Nanobody variants against a Nocardiaceae cupin domain-containing protein

The target is a cupin domain-containing protein from Nocardiaceae.

Target sequence: MHTISAHQLPIVLQDGEFELRMREEGDMIVNFVKMPAGANFVEPFSHLDGGRCQCPHYGYVLKGRIYTDSEAGRQTYNAGDVFYWAPGHVPGAIDDSEYVDFAPKAEFLELIDGVRKAMGG

Starting nanobody: QVQLVESGGGLVQPGGSLRLSCAASGFTISKYLMIWVRQAPGKGPEWIAYIPFFIAKIRDDSTKGRFTISRDNAKNTLYLQMTSLKPEDTALYYCARRSFINPGSDYRGPGTQVTVSS

Co-folded model of the target and the binder:
Amino acid sequence: MHTISAHQLPIVLQDGEFELRMREEGDMIVNFVKMPAGANFVEPFSHLDGGRCQCPHYGYVLKGRIYTDSEAGRQTYNAGDVFYWAPGHVPGAIDDSEYVDFAPKAEFLELIDGVRKAMGG
Amino acid sequence: QVQLVESGGGLVQPGGSLRLSCAASGFTISKYLMIWVRQAPGKGPEWIAYIPFFIAKIRDDSTKGRFTISRDNAKNTLYLQMTSLKPEDTALYYCARRSFINPGSDYRGPGTQVTVSS
Repeated sequence: MHTISAHQLPIVLQDGEFELRMREEGDMIVNFVKMPAGANFVEPFSHLDGGRCQCPHYGYVLKGRIYTDSEAGRQTYNAGDVFYWAPGHVPGAIDDSEYVDFAPKAEFLELIDGVRKAMGG
Repeated sequence: QVQLVESGGGLVQPGGSLRLSCAASGFTISKYLMIWVRQAPGKGPEWIAYIPFFIAKIRDDSTKGRFTISRDNAKNTLYLQMTSLKPEDTALYYCARRSFINPGSDYRGPGTQVTVSS
């Protein structure tokens, strides 16, 4: 048994005040995300089928207010909310926000590789 | 206030070398994707070199054998070392800050002219 603290993890993706820190934990990835107000993944997801992430995410909003866009429309999540993001989502931030999420390792690593390429990596 | 100011351009003979500088102020260049772009007359902008900002696997420049991008974080300055210059390298060269996740936060400098002529 152990803990994972965000401040002890290296940033693996950064764009200004956006920060992604991640830890592999068995067959899962634990992600700590910091998103400035107005940030979104529209452009980073531009290389994906339909421009949307197909990786399921389970998470918790630590601070601020975030949203997802999908074929079903926009859903908003506040600090203190637990969320599930089904395949076909695009996240964004309304306010300066922080959240933690859990995703399948193989699917998430494939997603991050595509995001890295879309951001010129 | 974000600013990018390029310098180091000029007239150079074919086969020559130049080092371009891009001084940044109002932000920290190591937090952003930084790129060099050129625009020749009658052509669209061309991304020449960039410094990846993925910390897990860092590479400076691997796209052209003649051009090398680098940065000096202490001076908040981006560089482009150009060698074996050819007349087709004649263009306006500018540096840019790109943000893919914060729409509308992109910036570019006014550029510095590079002319390669016999």

All structures and outcomes here are computed, and none is measured by experiment.

1. I55K+F100E is predicted to reduce the nanobody's affinity for the target. It replaces hydrophobic residues in CDR2 and CDR3 with charged ones, which are generally harder to bury. Neither the start nor this design has a reliable pose, so contacts cannot explain the result. The start remains the parent, the best design so far.

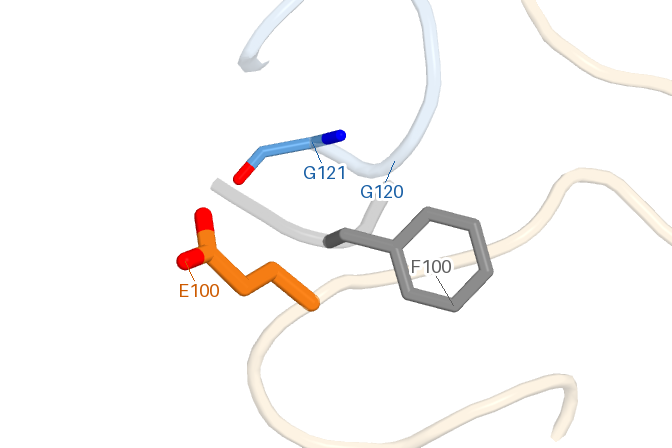
F100E near target Gly120 and Gly121, with the old binder laid onto the new pose, the old side chain gray, the new one orange and target residues blue. Only one of the repeated predictions is pictured each time, with dashes for its possible hydrogen bonds; the text follows the consensus of the predictions, so the two can differ.

2. Y32F+I101V, placed in the parent, seems unfavorable to predicted binding. It removes a hydroxyl from CDR1 and shortens a CDR3 side chain by one carbon. The placement is still uncertain, and the two effects cannot be separated.

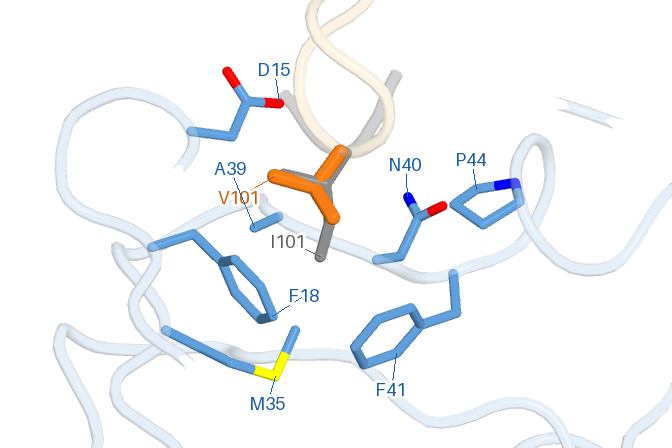
I101V among target Asp15, Phe18, Phe41 and Pro44.

3. The computed binding verdict on N102Q is a large improvement. The nanobody now takes a well-defined pose, with Gln102 in CDR3 resting against target Pro36. Glutamine keeps the amide and adds a methylene, which may provide the reach to meet the proline ring. This design becomes the parent.

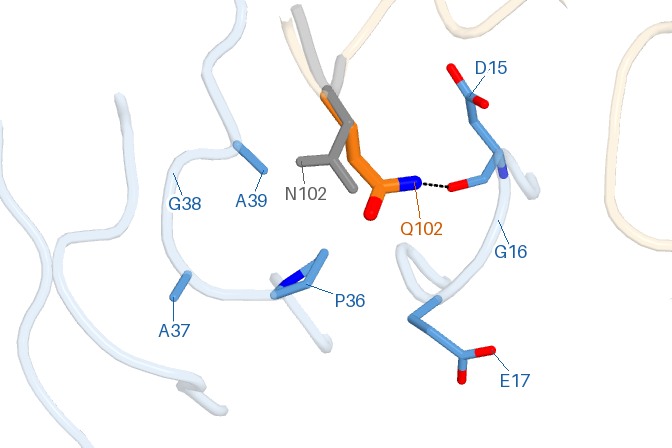
N102Q beside target Asp15 to Glu17 and Pro36 to Ala39.

4. Where P52N is made, modelled affinity climbs. Pro52 in CDR2 only leans on target Gly120, whereas Asn52 hydrogen-bonds to the backbone of target Met119 and Gly120. An amide plausibly suits this accessible backbone, since proline has no hydrogen bond to donate. Binder Tyr50 also gains a bond to the Gly120 backbone, and binder Phe53 picks up target Ile11 and Val12. P52N is carried forward with N102Q.

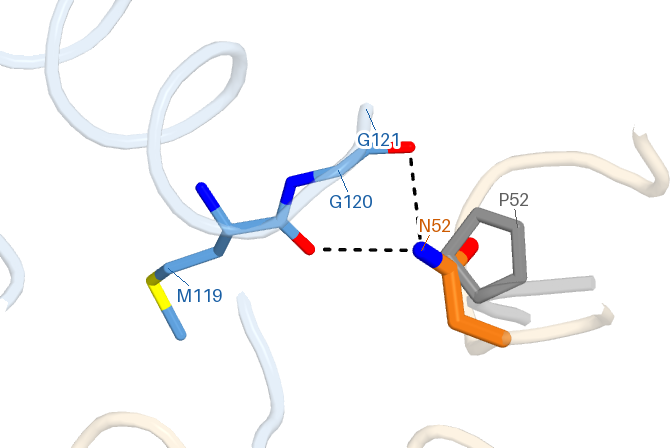
P52N next to target Met119, Gly120 and Gly121.

5. The predicted outcome of I101T+P103H is a large loss of target engagement. In the parent, Ile101 sits against target Phe18, Phe41 and Pro44, while its backbone bonds to target Asp15 and Asn40. Binder Pro103 only grazes target Gly38 to Asn40. The variant has no dependable pose. Polar threonine in a hydrophobic patch is a plausible cause, though losing the proline could also loosen CDR3.

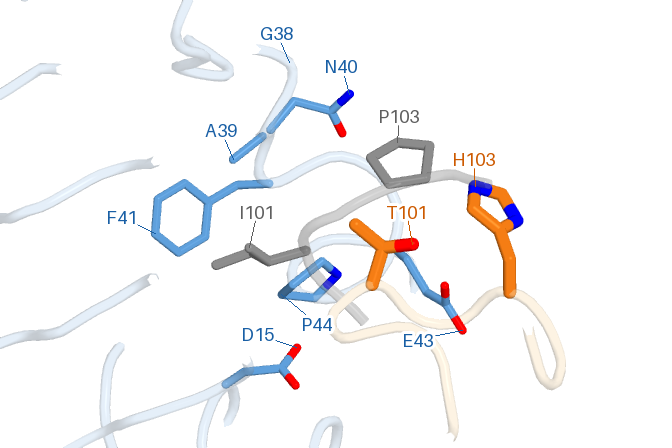
I101T+P103H laid onto the parent's pose, near target Asp15, Asn40, Phe41 and Pro44.

6. The D106S variant is expected to bind far less tightly than the parent. Asp106 in CDR3 has no consistent contact with the target, yet with serine there the binder can no longer be placed with confidence. The contacts do not explain this, although the carboxylate might support the loop's own shape.

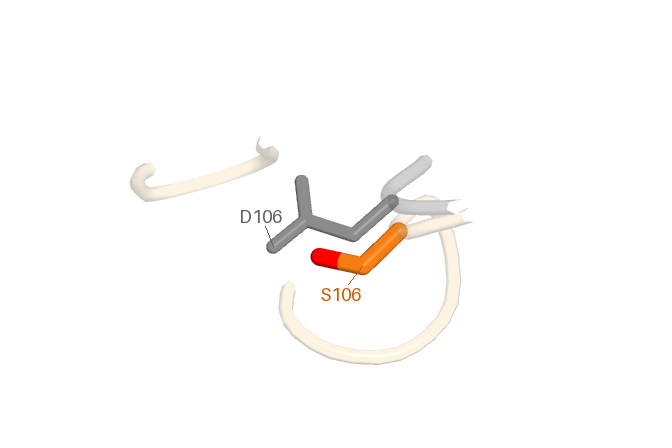
D106S laid onto the parent's pose, with no target residue close enough to draw.

7. F53L+P103A is a strongly affinity-reducing change in the prediction. The parent's Phe53, in CDR2, lies along target Ile11 to Gln14, a stretch that is mostly strand. The variant lacks a settled pose. Leucine may cover that surface less well than a flat ring, but binder Pro103 is again replaced, so the blame cannot be assigned.

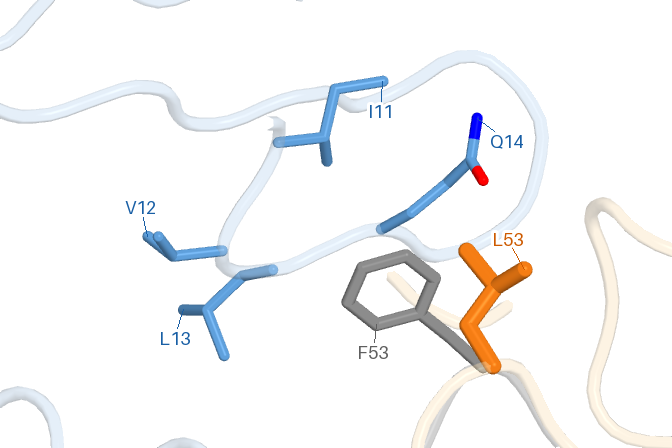
F53L laid onto the parent's pose, alongside target Ile11 to Gln14.

8. Y32L+F54A appears highly unfavorable to modelled binding. In the parent, Tyr32 covers target Gly16, and Phe54 contacts target Leu13, Arg116 and Gly121. With both rings gone, no trustworthy pose remains. From this pair alone, either loss could be responsible.

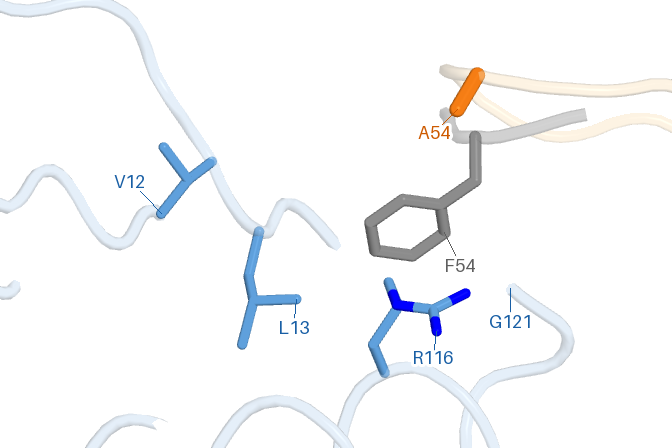
F54A laid onto the parent's pose, near target Val12, Leu13, Arg116 and Gly121.

9. For Y32S, the verdict is much worse predicted binding. The pose becomes uncertain, and here binder position 32 is the only change. Target Gly16 has no side chain, so a ring can lie close against its backbone. Serine is probably too small to fill that role.

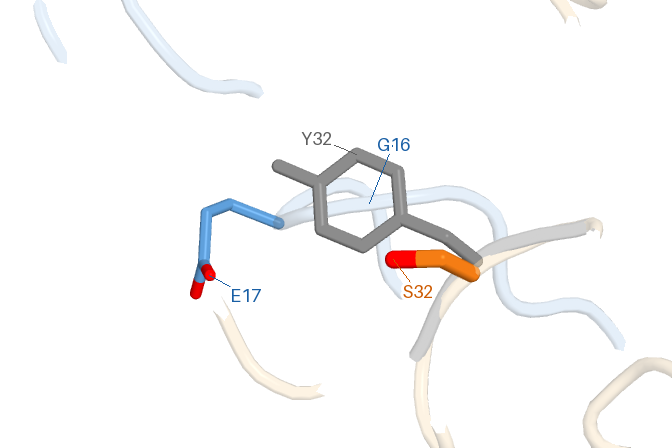
Y32S laid onto the parent's pose, beside target Gly16 and Glu17.

10. With Y32L alone, computed affinity drops sharply. Again no clear pose emerges, so this mutation is harmful even without F54A. A hydrophobic side chain does not seem to be enough over target Gly16, which suggests that tyrosine's flat ring, its hydroxyl or both matter.

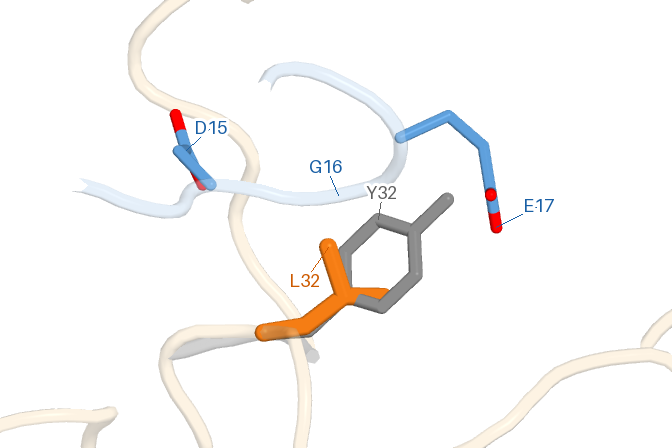
Y32L laid onto the parent's pose, beside target Asp15, Gly16 and Glu17.

11. S30N brings a large loss in predicted engagement. Ser30 in CDR1 only brushes target Gln14, while Asn30 has no steady partner and the pose shifts. So faint a contact hardly explains the drop. The larger side chain may disturb CDR1 or its approach to the target.

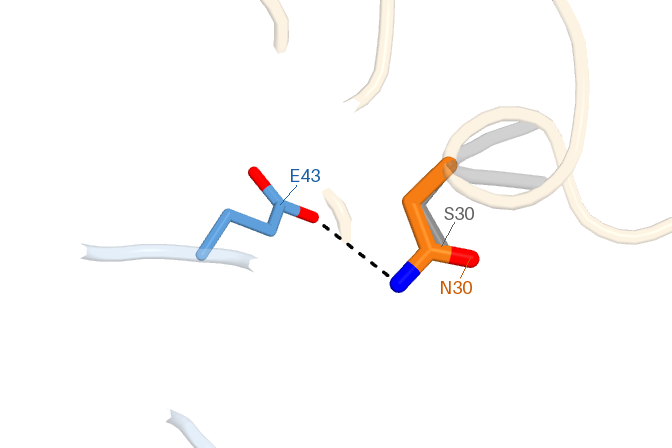
S30N near target Glu43, with the old binder laid onto the new pose.

12. The F54D+I101L variant is predicted to bind more tightly than the parent. Binder Leu101 keeps isoleucine's backbone bonds and its contacts with target Phe18, Phe41 and Pro44, and adds packing against target Asp15 and Met119. Binder Asp54 gives up phenylalanine's packing and just reaches target Arg116. Binder Asn52 loses both bonds to the target backbone, and binder Phe100 leaves target Glu43. Leucine may fit the patch better, or aspartate may suit the nearby positive charge, but the pair does not show which. Both mutations join the parent.

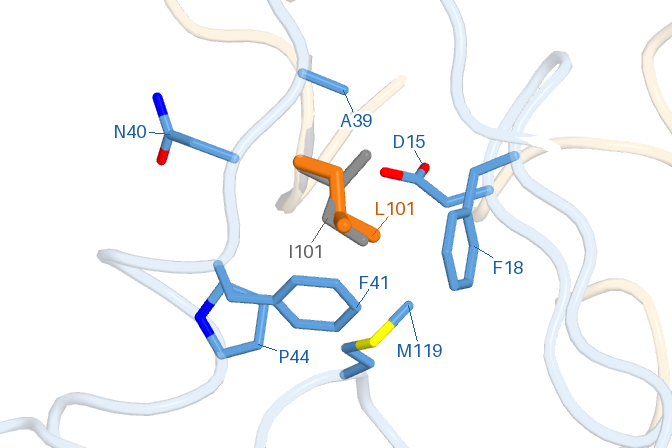
I101L among target Asp15, Phe18, Phe41, Pro44 and Met119.

13. S99N is computed to be affinity-neutral. Ser99 in CDR3 hydrogen-bonds to target Asp15, whereas Asn99 only skims target Asp15 and Glu43. New packing may offset the lost bond, as binder Phe100 meets Asp15 and binder Leu101 meets target Ala39 and Asn40. The parent keeps serine.

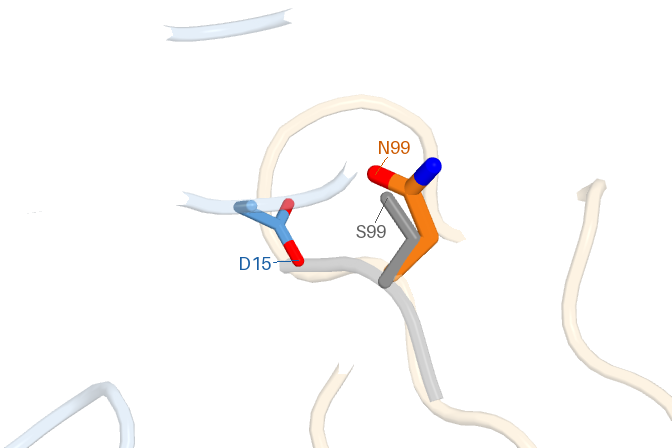
S99N next to target Asp15.

14. Y32N+L101I, placed in the parent, looks very unfavorable to predicted binding. Binder Ile101 retains all of leucine's contacts and adds target Ala39, but binder Asn32 scarcely reaches target Gly16. Its neighbor Lys31 loses both its packing against Gly16 and its salt bridge to target Glu17. In CDR2, Tyr50 loses its bond to target Gly120, while Asn52 bonds to target Met119 and Phe53 gains target Met119 and Gly121. Since earlier parents carry Ile101, the weakened CDR1 contact is the likelier cause.

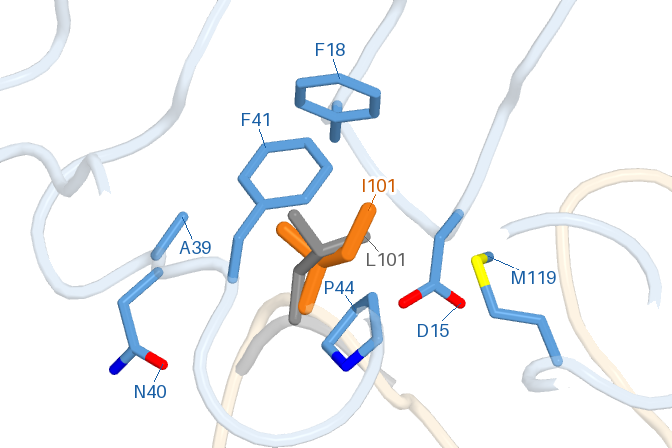
L101I among target Phe18, Ala39, Phe41, Pro44 and Met119.

15. The verdict on F53W+Q102Y is that modelled binding worsens. Binder Trp53 covers target Val12, Leu13 and Gln14, just as phenylalanine does. Binder Tyr102 keeps target Pro36 and adds Asp15, Gly38 and Ala39, while binder Phe100 regains target Glu43. The contacts do not account for the decline, though either larger side chain could fit with some strain.

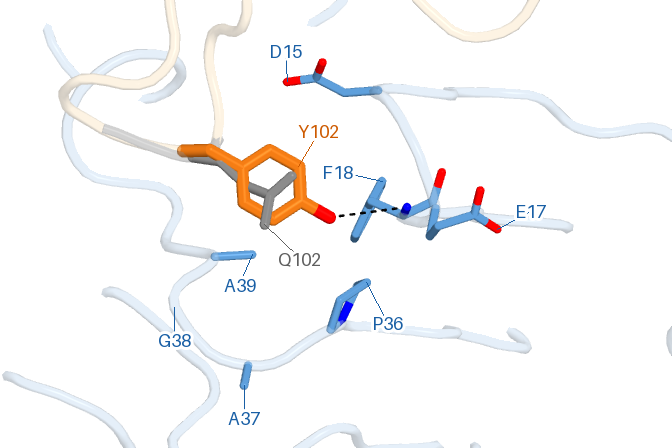
Q102Y near target Asp15, Pro36, Gly38 and Ala39.

16. Where F100Y is made, predicted affinity is essentially preserved. Binder Tyr100 keeps the backbone bond to target Asp15 and the contact with Met119, and also reaches target Glu43. In CDR2, Asn52 gains a bond to target Met119 as Tyr50 loses its bond to target Gly120, and Phe53 trades target Val12 and Gln14 for Arg116 and Met119. These exchanges seem to cancel, and the parent stays.

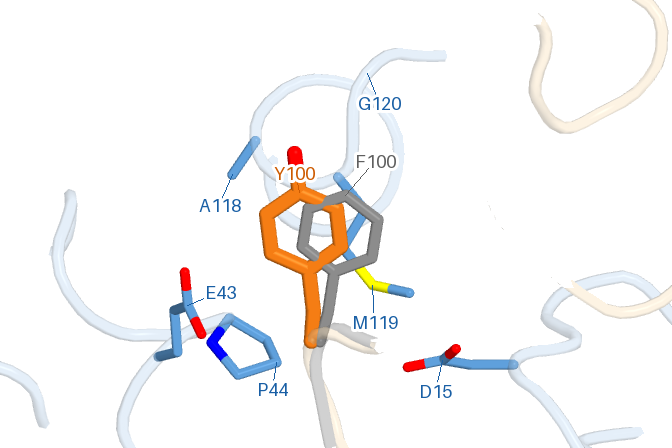
F100Y near target Asp15, Glu43, Pro44 and Met119.

17. The computed outcome of L101Y is a large loss of binding. Leu101 occupies the patch formed by target Phe18, Phe41, Pro44 and Met119, and with tyrosine no convincing pose is found. The longer, rigid side chain with its polar tip probably does not fit, and may pull the binder's backbone away from target Asp15 and Asn40.

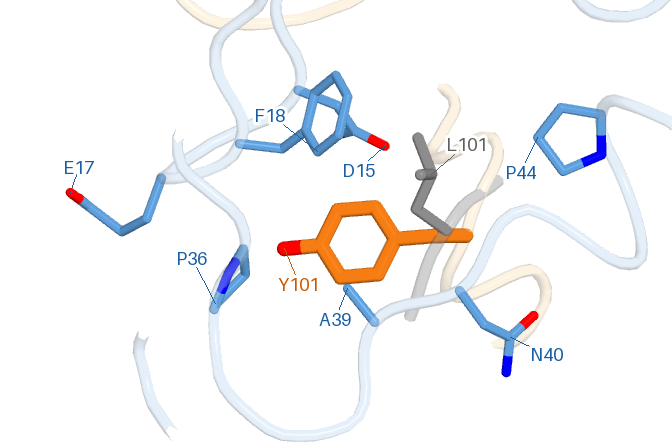
L101Y among target Asp15, Phe18, Asn40 and Pro44.

18. The Y32G+F100G variant is expected to bind much more weakly than the parent. It strips away the rings that rest on target Gly16 and Met119, leaving the pose undefined. Glycine may also make both loops more flexible. Given the sensitivity of binder position 32, this says little about Phe100 alone.

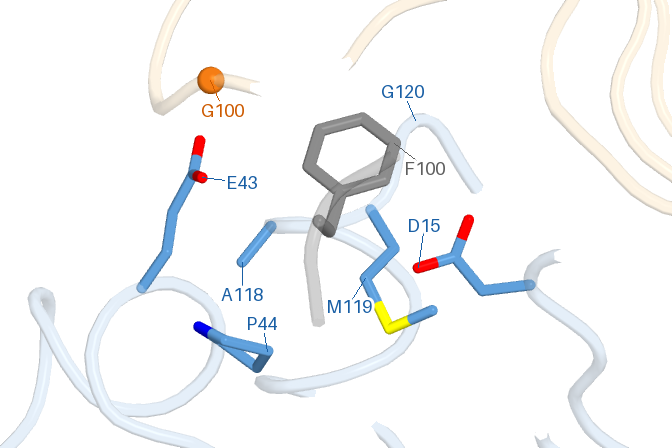
F100G laid onto the parent's pose, near target Asp15, Glu43 and Met119.

19. R98E is predicted to be strongly affinity-reducing. Arg98 in CDR3 forms a salt bridge with target Glu43. With Glu98 the binder adopts a different pose, in which that residue makes only glancing contact with target Met119. Turning an attraction into a repulsion is the likely reason.

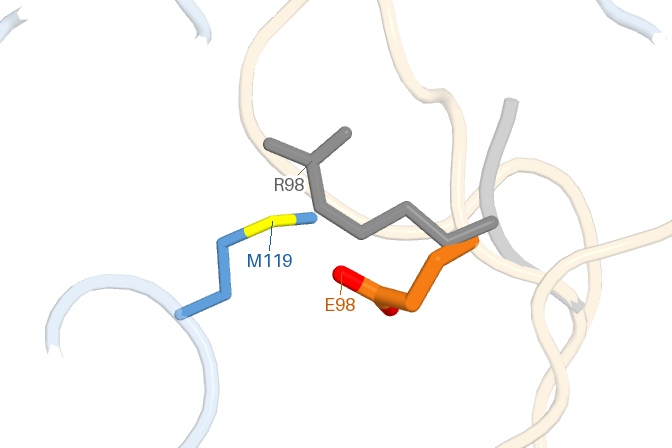
R98E near target Met119, with the old binder laid onto the new pose.

The best of the series is design 12, which carries P52N+F54D+I101L+N102Q. It ranks far above the start and has a confidently predicted interface.

Final sequence: QVQLVESGGGLVQPGGSLRLSCAASGFTISKYLMIWVRQAPGKGPEWIAYINFDIAKIRDDSTKGRFTISRDNAKNTLYLQMTSLKPEDTALYYCARRSFLQPGSDYRGPGTQVTVSS

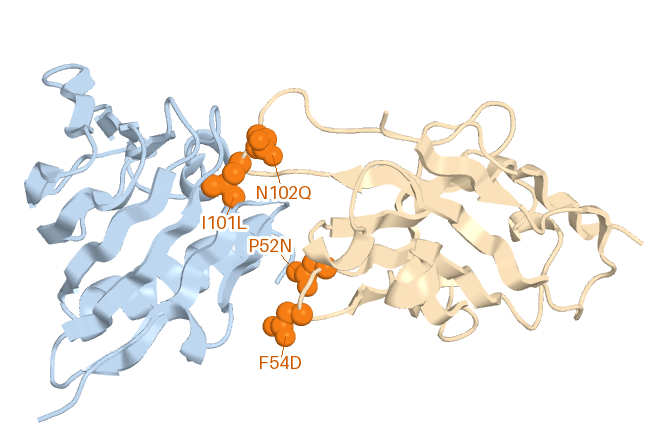
The whole final complex, with the target pale blue, the binder pale orange and the side chains that differ from the start as orange spheres.

The predictions favor a CDR3 that places an aliphatic side chain at position 101, leucine in the best design, against target Phe18, Phe41, Pro44 and Met119, with backbone bonds to target Asp15 and Asn40. They also favor binder Arg98 opposite target Glu43, and glutamine over asparagine at binder position 102, beside target Pro36. Binder position 99 accepts serine or asparagine, and position 100 accepts phenylalanine or tyrosine.

In CDR1, they favor Tyr32 over target Gly16, with Lys31 paired to target Glu17. In CDR2, the best design sets Phe53 along target Val12 to Gln14, and Tyr50 and Ile55 against the target's terminal glycines. Asparagine ranks above proline at binder position 52, although its hydrogen bonds do not persist, and position 54 need not be aromatic, at least alongside Leu101.

The binder mutations to avoid, by these predictions, are serine or leucine at 32, tyrosine at 101 and charge reversal at 98. Ser30 and Asp106 are also best left alone, since the mutation tried at each is costly even though they make little or no contact with the target.